# Side-chain changes in a minibinder against a Caenorhabditis GP-PDE domain-containing protein

The target is a GP-PDE domain-containing protein from Caenorhabditis.

Target sequence: MKQLRSLIRVRLTKYFPSDRYLKNRCSGADGVLIDMEKRAERVDDYKFSSFQKLTKSKFALPKLLVDPVTNDTPNPWLPRLVAEKLIDGIVIRNFENSEDQEFWESNILTMIWDPRERRITHSIIGYHRINDGDILWNSSIRTAVQGSLENDIQPLAARTLVFRNIETATHEFKILRQIGFTGAVIRNPNLIEMTNKVFEN

Starting binder sequence: SSSESDLSPAEQKKARAAAAESLKDLRRASESGKGLSKADVRDLEKSLKIMPIDDFRVLLDEFLDDWEDEQER

All structures and binding outcomes described here are computed predictions, and none comes from an assay.

## Candidate 1: Asp65→Ala

Predicted affinity following Asp65→Ala turns out about the same as that of the parent, here the starting design. Asp65, on the binder's third helix, rests against target Arg11 and forms a salt bridge with target Arg39. Alanine keeps only the first contact, while binder Ala39 and Phe63 newly meet target Arg164 and Arg187, respectively. The bridge may be dispensable, or these gains may offset its loss. The change is not kept.

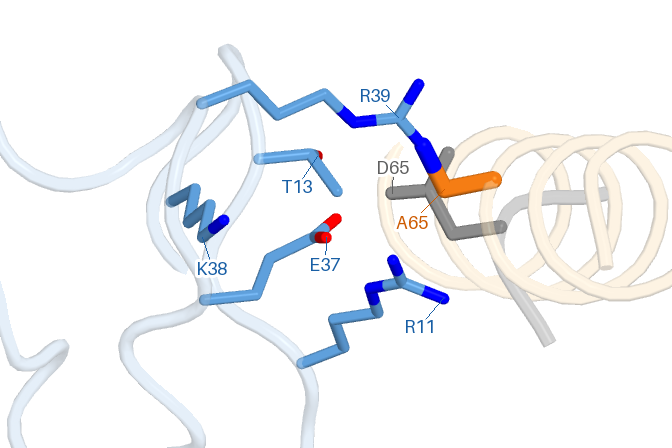
Asp65→Ala, with the old side chain in gray, the new one in orange and target residues, including Arg11, Lys38 and Arg39, in blue. In every panel, a dashed line is a polar contact in that particular model; the description keeps to bonds found in a majority of the models.

## Candidate 2: Glu62→Asp

With Glu62→Asp on the binder, predicted affinity decreases relative to the parent. Glu62, in the third helix, lies against target Val10 and Arg11, hydrogen-bonds to the target's Arg11 backbone and Tyr21, and pairs with its Arg25. Aspartate trades all of this for a salt bridge with target Arg187. The binder shifts, and its Glu4 parts from target Arg20. Retaining the negative charge is apparently not enough to hold this site.

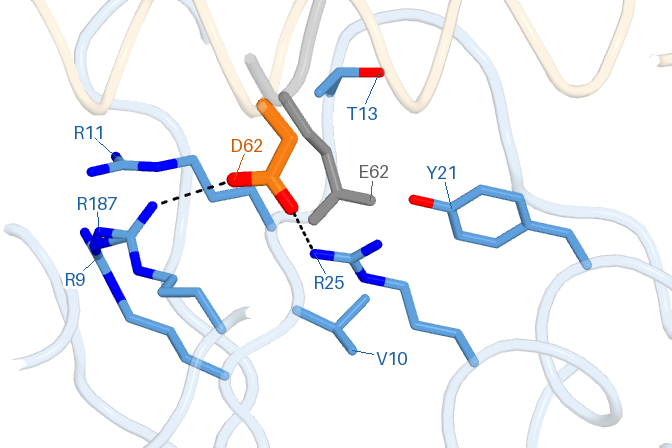
Glu62→Asp among target Val10, Arg11, Tyr21, Arg25 and Arg187.

## Candidate 3: Glu62→Ser

Assessed against the target, the Glu62→Ser variant is predicted to bind far less strongly than the parent. No reliable bound arrangement emerges, so serine's contacts are unknown. Its small hydroxyl side chain may be unable to supply glutamate's packing and hydrogen bonding around target Val10 and Arg11.

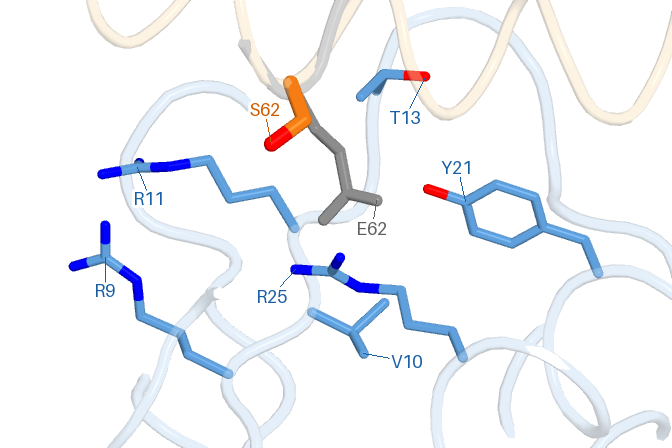
Glu62→Ser, laid onto the parent's pose, near target Val10, Arg11, Tyr21 and Arg25.

## Candidate 4: Asp65→Tyr/Asp69→Tyr

Computed affinity following Asp65→Tyr/Asp69→Tyr turns out far lower, and the binder cannot be placed with confidence. In the parent these aspartates, one helical turn apart, form salt bridges with target Arg39, Arg11 and Lys38. Two bulky, neutral rings probably suit this basic patch poorly. Since alanine is tolerated at binder position 65, losing that charge alone is an unlikely explanation, but the two changes cannot be separated.

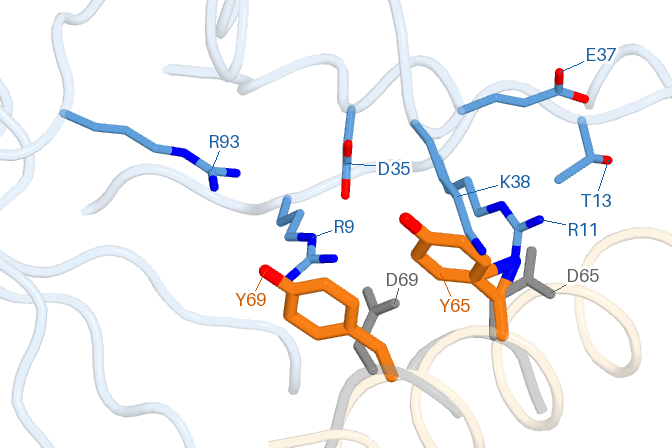
Asp65→Tyr/Asp69→Tyr beside target Arg9, Arg11, Glu37 and Lys38.

## Candidate 5: Asp55→Glu

With Asp55→Glu on the binder, modelled affinity falls far below the parent's. Asp55, early in the third helix, hydrogen-bonds to target Ser18, pairs with target Arg20 and leans on target Tyr21. The variant yields no dependable complex. Because the charge is conserved, the likely difficulty is the extra methylene, which may carry the carboxylate out of register with these partners.

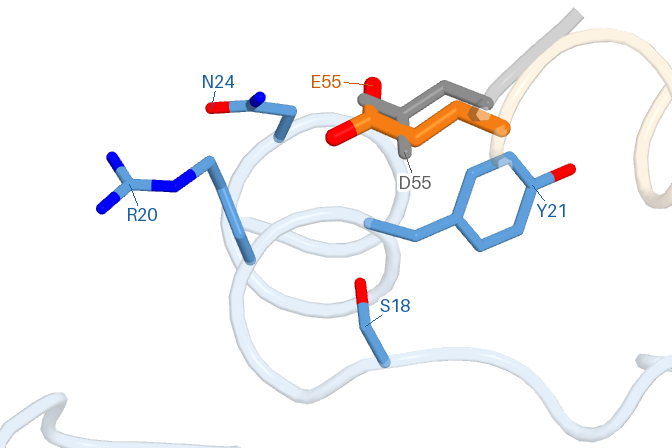
Asp55→Glu beside target Ser18, Arg20 and Tyr21.

## Candidate 6: Arg57→Met

The Arg57→Met variant is expected to bind the target less strongly than the parent. Arg57, on the third helix, lies against target Tyr15, and with methionine the binder's placement becomes uncertain. Methionine offers a long, flexible chain but no guanidinium group, which may matter for engaging the aromatic ring.

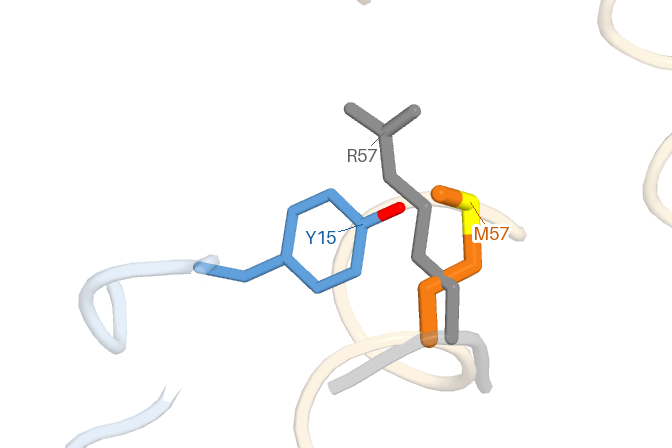
Arg57→Met next to target Tyr15.

## Candidate 7: Asp55→Leu

Predicted affinity following Asp55→Leu turns out lower. Leucine still touches target Tyr21 but cannot make the polar bonds to target Ser18 and Arg20. The binder moves: its Glu4, Met51 and Pro52 lose their contacts with target Arg20 or Tyr21, its Asp6 takes up target Arg20, and its Asp43 and Leu44 meet target Phe163. The rearrangement suggests that aspartate's polar bonds help fix the binder's orientation.

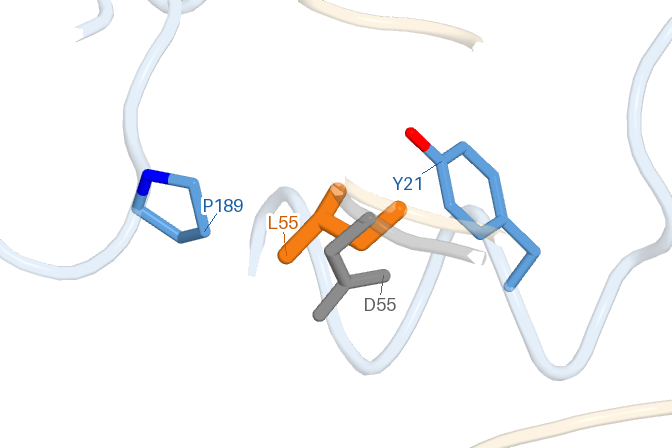
Asp55→Leu, with the parent laid onto the new pose, near target Tyr21 and Pro189.

## Candidate 8: Arg57→Gln/Glu62→Gln

With Arg57→Gln/Glu62→Gln on the binder, predicted affinity drops sharply relative to the parent, and no trustworthy pose remains. Neutral amides replace both the arginine against target Tyr15 and the glutamate that links target Arg11, Tyr21 and Arg25. Methionine has already shown binder position 57 to be sensitive, so the loss cannot simply be assigned to neutralizing Glu62.

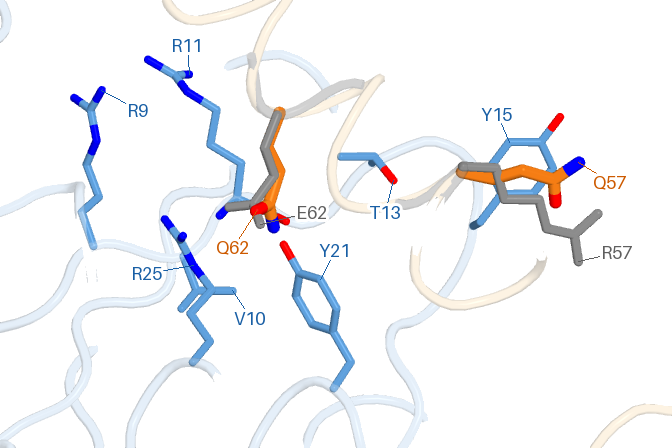
Arg57→Gln/Glu62→Gln, laid onto the parent's pose, near target Arg11, Tyr15, Tyr21 and Arg25.

## Candidate 9: Glu62→Lys

Modelled against the target, the Glu62→Lys variant binds far less strongly than the parent and has no well-defined placement. In the parent's pose, lysine would put a positive charge where glutamate pairs with target Arg25, close to target Arg9 and Arg11. Repulsion is a plausible cause.

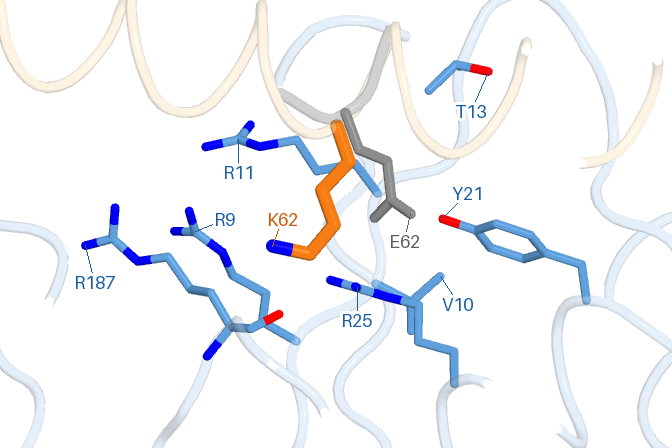
Glu62→Lys, laid onto the parent's pose, among target Arg9, Arg11, Arg25 and Arg187.

## Candidate 10: Asp61→Glu

Computed affinity following Asp61→Glu turns out higher, and this candidate becomes the parent. Both side chains extend from the third helix to touch target Thr13, Lys14 and Tyr15, so the contacts do not explain the gain. Glutamate's extra reach may let it settle more comfortably along this target loop.

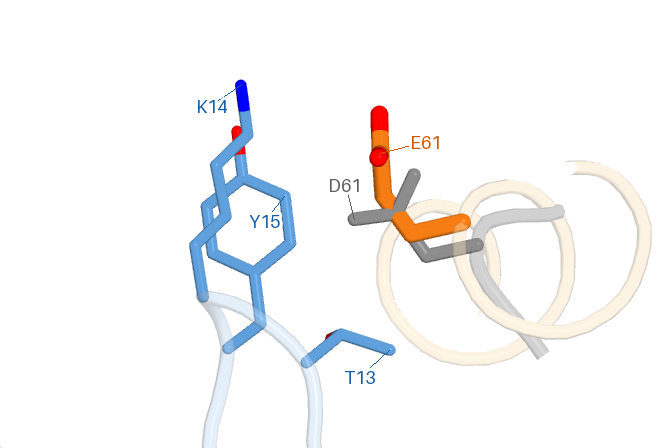
Asp61→Glu beside target Thr13, Lys14 and Tyr15.

## Candidate 11: Glu62→Asn

With Glu62→Asn on the binder, predicted affinity increases relative to the parent, and the change is carried forward with Glu61. In this parent, Glu62 forms salt bridges with target Arg9 and Arg25. Asparagine gives up both, yet keeps the packing against target Val10 and Arg11 and the hydrogen bond to the Arg11 backbone. Binder Leu59 and Glu70 also gain packing against target Arg25 and Val162, respectively. A good fit to the target strand seems to matter more here than charge.

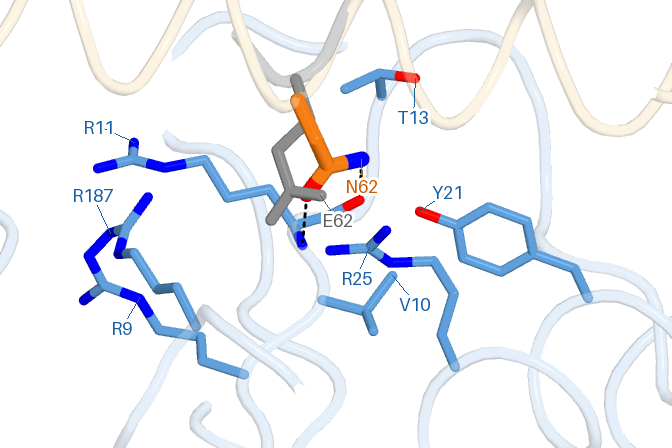
Glu62→Asn among target Arg9, Val10, Arg11 and Arg25.

## Candidate 12: Asn62→Asp

The Asn62→Asp variant is predicted to bind far less strongly than the parent. Aspartate keeps the bond to the backbone of target Arg11, adds a salt bridge with target Arg9 and makes a backbone hydrogen bond to target Arg187. However, the packing against target Val10 and Arg11 disappears, as does that of binder Glu70 on target Val162 and binder Arg73 on target Thr160. The two side chains are nearly the same size, which suggests that at this length a neutral amide seats the helix better than a carboxylate.

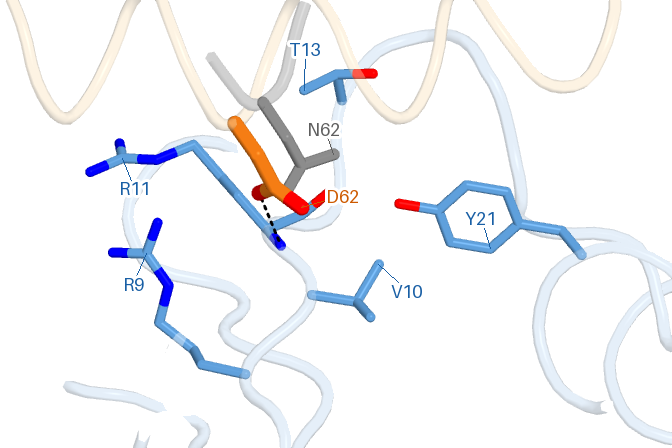
Asn62→Asp beside target Arg9, Val10 and Arg11.

## Candidate 13: Asp40→Thr/Glu61→Asp

Predicted affinity following Asp40→Thr/Glu61→Asp turns out far lower, with no convincing bound arrangement. Asp40, on the binder's second helix, only grazes target Arg164. Glu61 lies along target Thr13, Lys14 and Tyr15 and, in this parent, also forms a salt bridge with that lysine. Undoing the earlier gain at position 61 probably contributes, though a cost from threonine cannot be excluded.

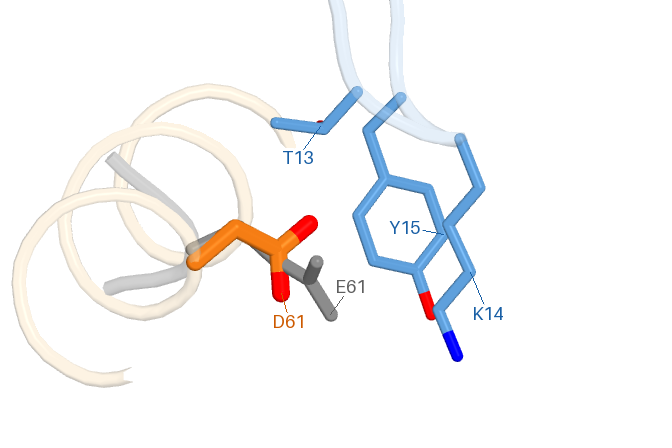
Glu61→Asp, with the variant laid onto the parent's pose, beside target Thr13, Lys14 and Tyr15.

## Candidate 14: Glu70→Trp

With Glu70→Trp on the binder, modelled affinity decreases relative to the parent. Near the end of the third helix, Glu70 touches target Val162 and hydrogen-bonds to its backbone. Tryptophan instead rests on target Leu161, and binder Arg73 loses contact with target Thr160. The new nonpolar contact apparently does not make up for those surrendered.

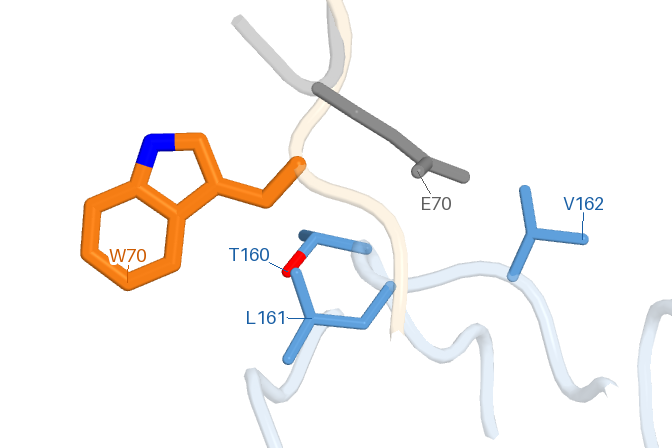
Glu70→Trp beside target Thr160, Leu161 and Val162.

## Candidate 15: Arg57→Trp

Assessed against the target, the Arg57→Trp variant is expected to bind far less strongly than the parent. Tryptophan meets target Tyr15, as arginine does, while the distant binder Arg73 leaves target Thr160. These differences hardly account for so large a loss. Together with the methionine result, it hints that arginine's charge or shape supplies something that hydrophobic contact does not.

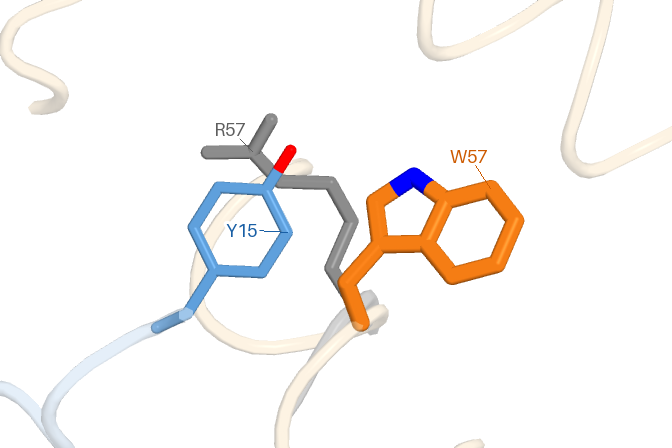
Arg57→Trp next to target Tyr15.

## Candidate 16: Phe63→Glu/Asp69→Glu

Computed affinity following Phe63→Glu/Asp69→Glu turns out higher, and both third-helix changes are kept. Phe63 has no consistent target contact in the parent, and Glu63 only brushes target Arg25. Binder Asp69 pairs with target Arg11 and Arg39, whereas the longer Glu69 pairs with target Arg9 and Arg11. Binder Glu70 also gains a salt bridge with target Arg187. Better charge pairing across this basic surface may underlie the gain, but neither change can be credited alone.

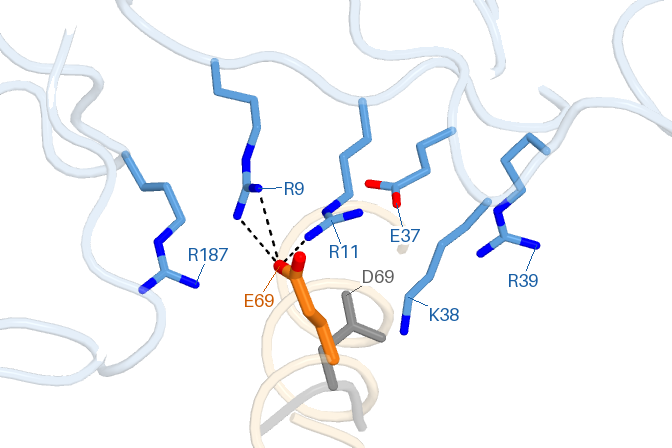
Asp69→Glu among target Arg9, Arg11, Arg39 and Arg187.

## The resulting design

The best design overall is candidate 16, which carries Asp61→Glu/Glu62→Asn/Phe63→Glu/Asp69→Glu. It is predicted to bind far more strongly than the starting design, through a confidently modelled interface.

Final binder sequence: SSSESDLSPAEQKKARAAAAESLKDLRRASESGKGLSKADVRDLEKSLKIMPIDDFRVLLENELDDWEEEQER

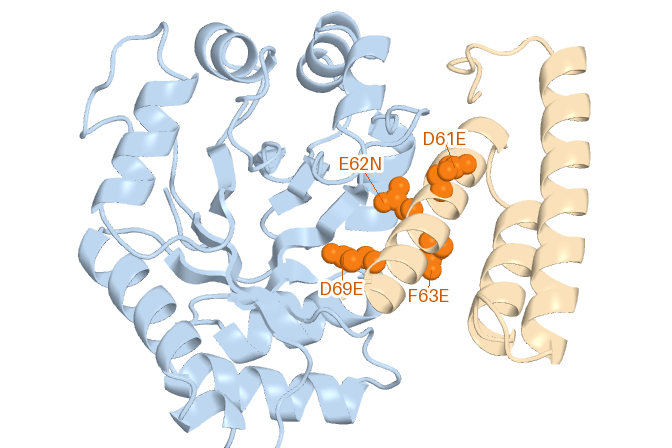
The whole final complex, with the target in pale blue, the binder in pale orange and the side chains that differ from the start as orange spheres.

## What this target wants from a binder

The predictions favor a largely acidic helix laid across the target's basic surface. In the final design, binder Asp66 and Glu69 pair with target Arg9 and Arg11, binder Glu61 and Asp65 with target Arg39, and binder Glu72 with target Lys38. Binder Glu70 engages target Arg187 and the backbone of target Val162. At the helix's other end, binder Asp55 holds target Ser18 and Arg20, while binder Met51, Pro52, Arg57 and Val58 together cover target Tyr15, Pro17, Arg20 and Tyr21.

Within that pattern, fit appears to count as much as charge. The favored binder residues are a short acid at 55, arginine at 57, the longer acid at 61, the small neutral amide of asparagine at 62 and glutamate at 70. Glutamates at 63 and 69 are supported only as a pair, and position 65 tolerates alanine in the starting design.

The predictions argue against glutamate or leucine at 55, methionine or tryptophan at 57, aspartate, serine or lysine at 62, and tryptophan at 70. They also disfavor paired tyrosines at 65 and 69 and paired glutamines at 57 and 62. Even aspartate and glutamate are not interchangeable: the extra methylene that raises predicted affinity at binder position 61 lowers it sharply at 55.